# Single-residue changes in a nanobody against the small subunit of nitrite reductase

The target is the small subunit of a bacterial NADH-dependent nitrite reductase. The site is formed mainly by two strands near its amino terminus, which offer hydrophobic side chains and backbone hydrogen bonds, and by a neighbouring acidic turn.

Target sequence: MSWITVCKLDDIVPNTGVCALVGGRQVAVFRLDDDSVYAMSNHDPYSRANVLSRGIVGDLKGELVVASPVYKQHFSLVSGQCLEDPQVRVAVYPARVDGDVVMVEA

Starting nanobody sequence: EVQLVESGGGVVQPGGSLRLSCAASGFDLYIYPMYWYRQAAGIERELIASISYRAITEYADSVKGRFTISRDNSENTMYLQMNSLRAEDTGLYYCVKQRVVLNPDPDDDDNDHWGQGTLVTVSS

Folding the sequences together gives this model.
Amino acid sequence: MSWITVCKLDDIVPNTGVCALVGGRQVAVFRLDDDSVYAMSNHDPYSRANVLSRGIVGDLKGELVVASPVYKQHFSLVSGQCLEDPQVRVAVYPARVDGDVVMVEA
Amino acid sequence: EVQLVESGGGVVQPGGSLRLSCAASGFDLYIYPMYWYRQAAGIERELIASISYRAITEYADSVKGRFTISRDNSENTMYLQMNSLRAEDTGLYYCVKQRVVLNPDPDDDDNDHWGQGTLVTVSS
């Protein structure tokens, strides 16, 4: 796995995500208000659709999450774990801001 | 629309110099890894130089010390300075961008973007 430039930080509206097609994978990349970034698989296991980048970013009981836009399950931005069903997990990838670009290790 | 347009190729004598340009449009050139490849007749394309976001450069052994990759971010253009040219440097030279697609539609792929190439002929 290697670090890949996804986009400029300013290409992501704060508190939203984008999907990056890279290396044959759809990776959802989220930017928070503090300019921290998080990356996970764009695939929602409940809807079986590549939609997580369109989800709503938030805080649920102290956990940073994205809510799926289809069935509203919450996935941890840090671990990928579904809060409603701890046995379900979405793949997460290291992400960081380097200068003015967002990079993901995928 | 991403476009890469190479220029600066031509005929030069051994020991001579050329500077190739790659003008980019549709994206900011500096944020992605960029590459120079070349292809001699009947041979597979050879990666000869690269430049990263942080301007870290790498070169094939065949061109080290003779070729220098650079870029000018204000002109959105990458360059290849070729010195001490040899007959074996003859070929078609391509600039290449790693492809990353944001918010893809179902028809998008992630194949790298290639220019159409510029011909360099080193001949006495």

Residues are numbered sequentially along each chain, without an antibody numbering scheme. Of the nanobody's three binding loops, CDR1 lies along target Thr5 to Lys8, CDR2 faces target Asp98 to Val101, and CDR3 follows target Cys19 to Gly24. Each design makes one change to the parent, the best design so far. All structures and all differences in binding come from computation, and none has been measured.

## 1. Aspartate 110 to glutamine

Changing aspartate 110 to glutamine in CDR3 weakens predicted binding, so the starting design remains the parent. Both residues hydrogen-bond to the backbone of target Gly24, but aspartate rests against target Leu21, whereas glutamine rests against Gly24. The longer side chain may fit less snugly beside the strand.

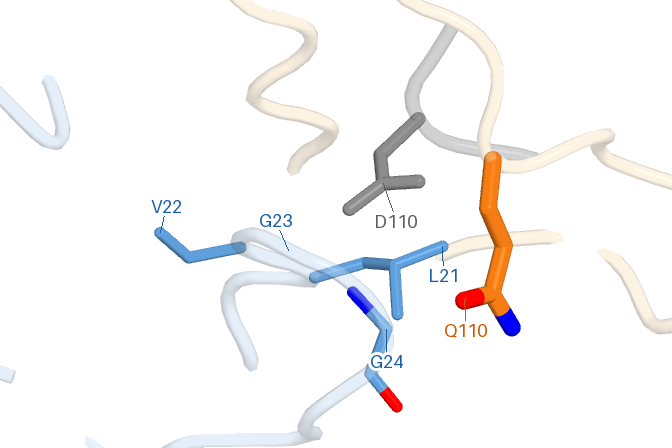
Aspartate 110 (gray) to glutamine (orange), with target Leu21, Val22, Gly23 and Gly24 in blue. Only one of the repeated predictions is pictured each time, with dashes for its possible hydrogen bonds; the discussion ignores those that don't recur across predictions.

## 2. Isoleucine 31 to valine

With isoleucine 31 changed to valine in CDR1, predicted binding is stronger, and this design becomes the parent. Valine still contacts target Lys8 and Val101, but gives up Cys7 and, in this model, a backbone hydrogen bond to Thr5. Elsewhere, binder Asn103 gains contact with target Val18. A smaller residue may let the loops settle better, although the contacts alone do not explain the gain.

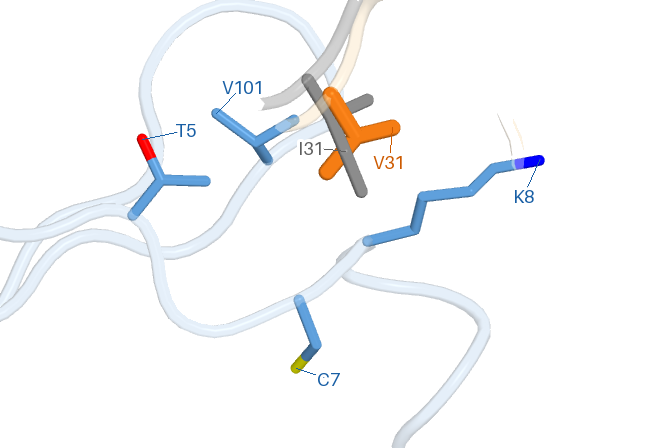
Isoleucine 31 to valine, with target Thr5, Cys7, Lys8 and Val101.

## 3. Asparagine 103 to glycine

Changing asparagine 103 to glycine greatly reduces predicted binding. In the parent, this CDR3 residue touches target Val18 and hydrogen-bonds to the backbone of Cys19 through both its main chain and its side chain. The glycine design cannot be placed reliably on the target. Glycine's flexibility may destabilize the backbone pairing.

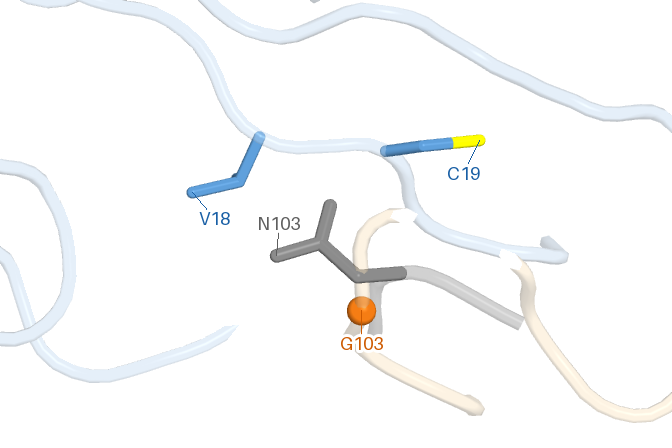
Asparagine 103 to glycine, with target Val18 and Cys19.

## 4. Valine 101 to tyrosine

Predicted affinity is much lower when binder valine 101, in CDR3, is changed to tyrosine. The backbone hydrogen bond with target Leu21 survives, the ring adds contact with that leucine, and binder Leu102 reaches target Asp11. However, binder Tyr32 loses contact with target Thr5, as does binder Val100 with target Val22. Accommodating the bulky ring probably displaces its neighbours.

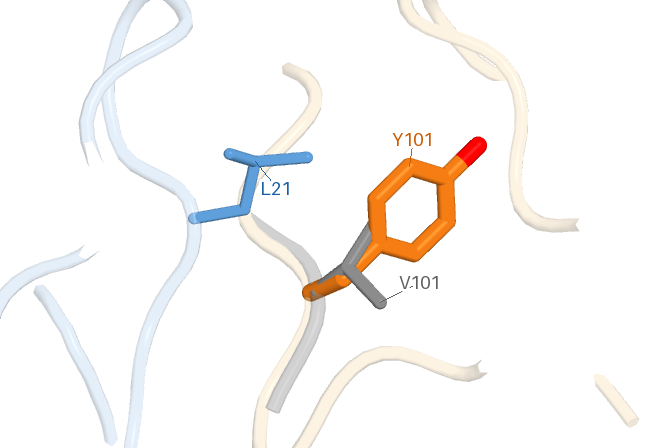
Binder valine 101 to tyrosine, beside target Leu21.

## 5. Tyrosine 53 to asparagine

The change of tyrosine 53 to asparagine in CDR2 reduces predicted binding. Tyrosine lies against target Asp98 and Val101 and hydrogen-bonds to the Asp100 side chain and to the backbone of both aspartates. Asparagine only grazes the target. Although it can form hydrogen bonds, it appears too short to make them in this turn.

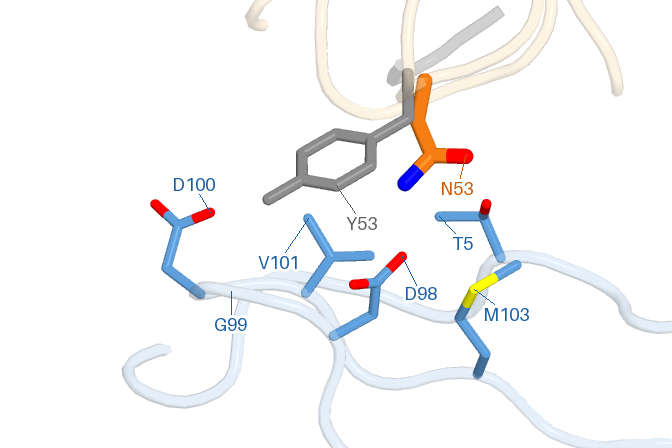
Tyrosine 53 to asparagine, with target Thr5, Asp98 to Val101, and Met103.

## 6. Tyrosine 30 to asparagine

Predicted binding is far weaker after changing tyrosine 30 to asparagine in CDR1. Tyrosine touches and hydrogen-bonds to target Asp100, while asparagine finds no lasting partner. Binder Asp28 also loses its salt bridge to target Lys8, and binder Val31 separates from target Lys8 and Val101. New contacts, from binder Tyr53 to target Arg96 and Met103 and from binder Gln98 to target Val22, suggest that the nanobody shifts once CDR1 loosens.

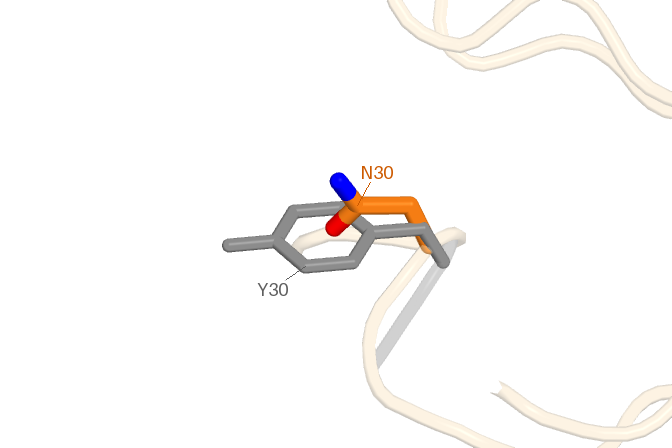
Tyrosine 30 to asparagine, with the parent laid onto the new pose and no target residue near enough to draw.

## 7. Arginine 54 to histidine

Changing arginine 54 to histidine in CDR2 leaves predicted binding essentially unchanged, and arginine is retained. Its salt bridge to target Asp98 gives way to a hydrogen bond and close packing, while binder Tyr53 stops packing against that aspartate. The two arrangements seem to be of similar value.

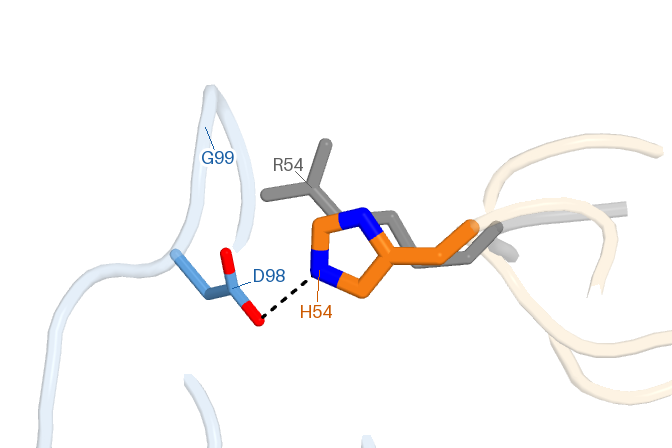
Arginine 54 to histidine, with target Asp98 and Gly99.

## 8. Proline 33 to glutamate

Predicted binding is improved by changing proline 33 to glutamate in CDR1, and the change is carried forward. Proline only brushes target Thr5, and glutamate makes no persistent contact. Binder Tyr32 and Asn103 lose their packing against target Thr5 and Val18, respectively. The contacts do not account for the improvement, which might reflect release of proline's constraint on the backbone.

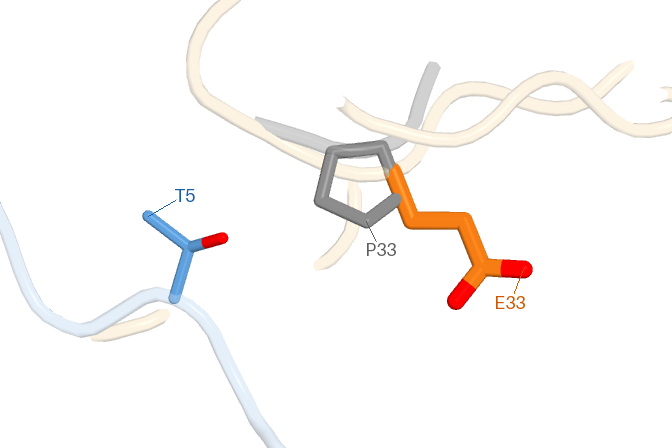
Proline 33 to glutamate, with target Thr5.

## 9. Proline 104 to phenylalanine

With proline 104 changed to phenylalanine in CDR3, predicted affinity is lower. Both residues lie against target Cys19 and Leu21, and phenylalanine also reaches Gln26. Proline's compact, rigid ring may support the loop in a way that outweighs this extra contact.

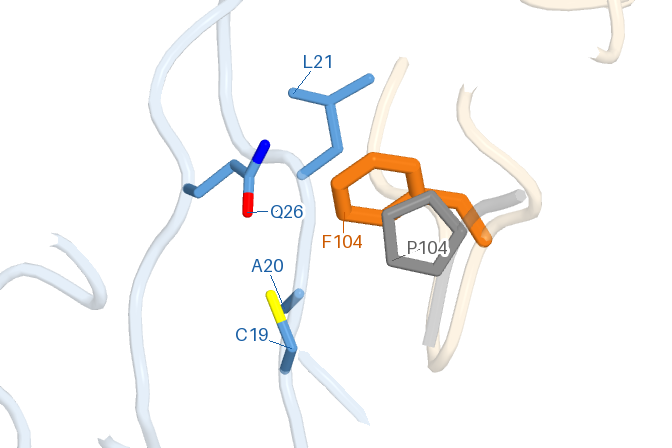
Proline 104 to phenylalanine, with target Cys19, Ala20, Leu21 and Gln26.

## 10. Leucine 102 to tyrosine

Changing leucine 102 to tyrosine in CDR3 makes predicted binding much weaker. Leucine sits among target Cys7, Asp11 and Ala20, spanning both strands. Tyrosine keeps Cys7, trades Ala20 for Val18, and hydrogen-bonds to the Asp11 backbone instead of packing there. This largely nonpolar patch probably suits leucine better than a long, flat ring with a polar tip.

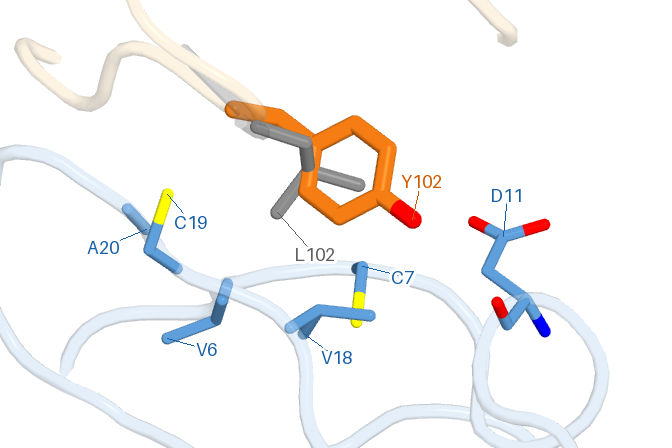
Leucine 102 to tyrosine, with target Cys7, Asp11, Val18 and Ala20.

## 11. Asparagine 103 to lysine

Predicted binding is about the same when asparagine 103 is changed to lysine, so the parent stands. Lysine loses the side-chain hydrogen bond to target Cys19 but preserves the one between the backbones. Taken with the glycine design, this suggests that main-chain geometry matters more here than the asparagine amide.

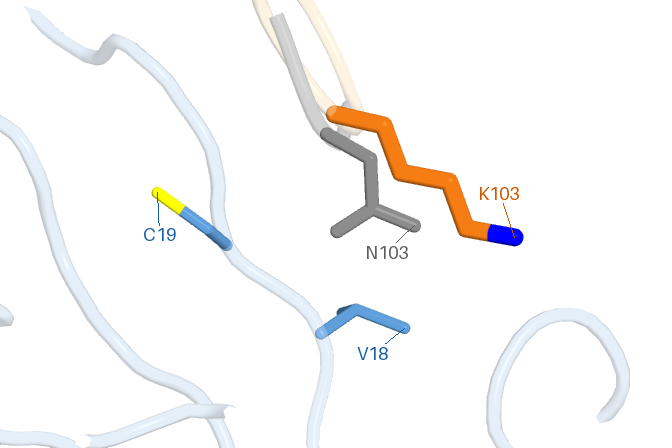
Asparagine 103 to lysine, with target Val18 and Cys19.

## 12. Valine 100 to phenylalanine

The change of binder valine 100 to phenylalanine in CDR3 sharply lowers predicted affinity. Valine nestles against target Val6 and Val22, one from each strand. With phenylalanine, no dependable arrangement of the complex emerges. The ring is plausibly too large for the available space.

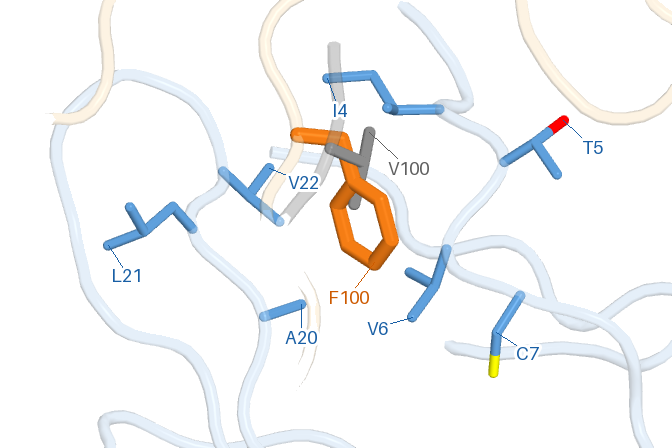
Valine 100 to phenylalanine, with target Ile4 to Cys7 and Ala20 to Val22.

## 13. Valine 101 to isoleucine

Changing binder valine 101 to isoleucine has little effect on predicted binding, and valine stays. Isoleucine maintains the backbone hydrogen bond with target Leu21 and adds contact with it. Unlike tyrosine, it shares valine's compact, beta-branched shape, which favors strand conformations and may explain why it is tolerated.

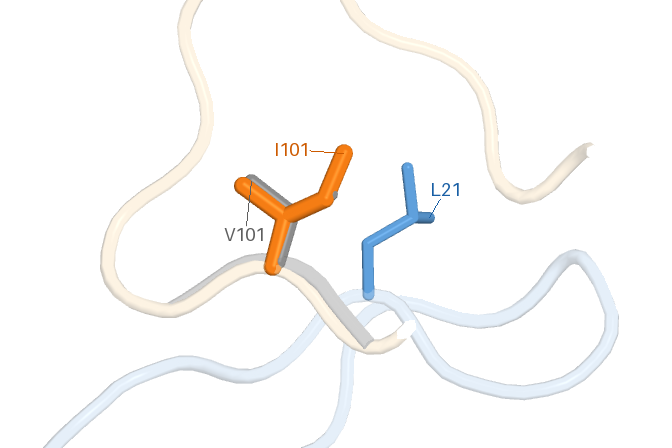
Binder valine 101 to isoleucine, beside target Leu21.

## 14. Arginine 99 to glycine

Predicted affinity is higher with arginine 99 changed to glycine in CDR3, giving a new parent. Arginine has no stable contact with the target, and glycine only skims target Leu21 and Val22. Direct contacts therefore explain little. Removing a large, charged side chain may help the adjoining residues lie along the target strand.

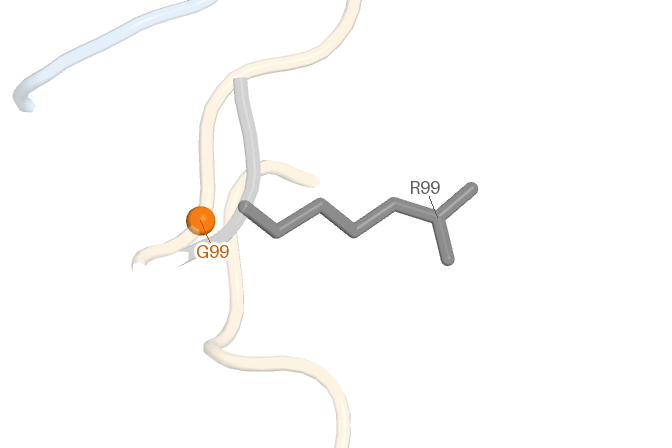
Arginine 99 to glycine, with no target residue near enough to draw.

## 15. Valine 31 to glutamine

When valine 31 is changed to glutamine, predicted binding is greatly reduced. Both residues make a backbone hydrogen bond to target Thr5 and touch target Val101, but glutamine loses Lys8. Binder Asp28 also loses its packing and salt bridge with that lysine, and binder Tyr30 its hydrogen bond to target Asp100. A longer, polar side chain appears to unsettle much of CDR1.

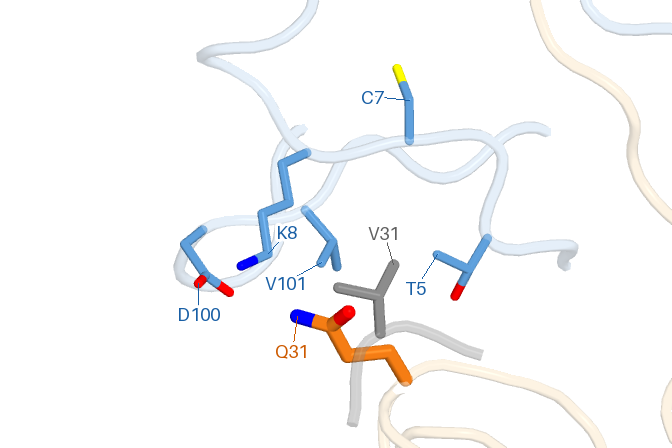
Valine 31 to glutamine, with target Thr5, Cys7, Lys8, Asp100 and Val101.

## 16. Aspartate 108 to glycine

Changing aspartate 108 to glycine in CDR3 weakens predicted binding. Either residue makes only glancing contact with target Leu21, though in CDR1 binder Asp28 stops packing against target Lys8. The local contacts offer no explanation; added loop flexibility is one possibility.

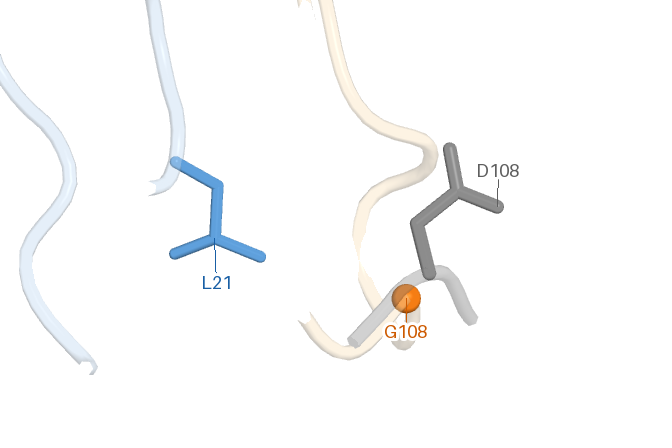
Aspartate 108 to glycine, with target Leu21.

## 17. Tyrosine 30 to leucine

Predicted affinity is far lower after changing tyrosine 30 to leucine. In this parent, tyrosine lies against target Lys8 and Asp100 and hydrogen-bonds to the latter, whereas leucine holds no consistent contact. Binder Val31 loses target Val101, and binder Tyr53 loses its hydrogen bonds to target Asp100. Since neither asparagine nor leucine substitutes, the position probably needs tyrosine's reach, its hydroxyl, or both.

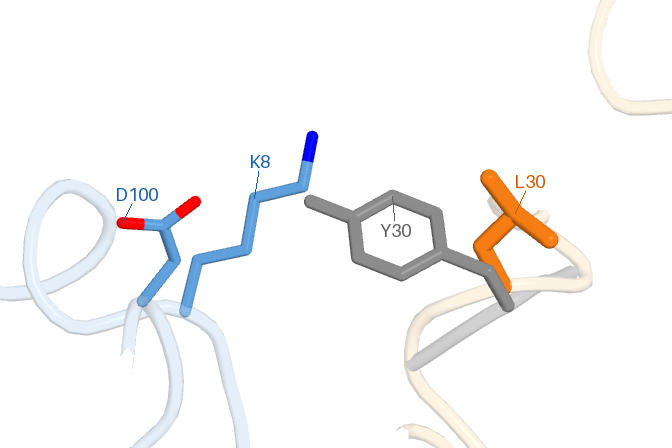
Tyrosine 30 to leucine, with target Lys8 and Asp100.

## The best design and the preferences of the site

Design 14 ranks highest. It combines isoleucine 31 to valine, proline 33 to glutamate and arginine 99 to glycine. Its predicted binding is far stronger than that of the starting nanobody, and its interface is modelled with confidence.

Final sequence: EVQLVESGGGVVQPGGSLRLSCAASGFDLYVYEMYWYRQAAGIERELIASISYRAITEYADSVKGRFTISRDNSENTMYLQMNSLRAEDTGLYYCVKQGVVLNPDPDDDDNDHWGQGTLVTVSS

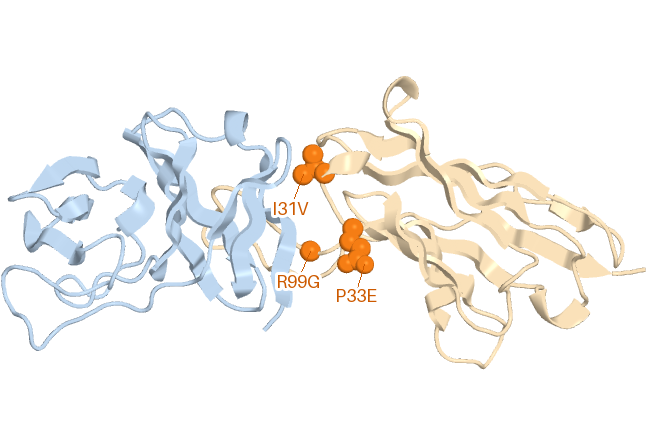
The final complex, with the target in pale blue, the binder in pale orange and side chains that differ from the start as orange spheres.

The predictions favor a CDR3 that pairs with the backbone of target Leu21 and Cys19 through binder positions 101 and 103. Valine or isoleucine serves at the former, and asparagine or lysine at the latter. Modestly sized nonpolar side chains at binder Val100, Leu102 and Pro104 cover the strands, while binder Asp110 hydrogen-bonds to the adjoining target loop.

Around target Lys8 and the acidic turn, the predictions favor tyrosines at binder positions 30 and 53 and a small hydrophobic residue at 31. Binder Asp28 pairs with the lysine, and either arginine or histidine at 54 can meet target Asp98. Glutamate at binder position 33 and glycine at 99 are preferred despite making little or no contact.

The predictions disfavor aromatic rings at binder positions 100, 101, 102 and 104, glycine at 103 or 108, glutamine at 31 or 110, and shorter replacements for Tyr30 and Tyr53. At this site, preserving the fit of the loops appears to count for more than adding a contact.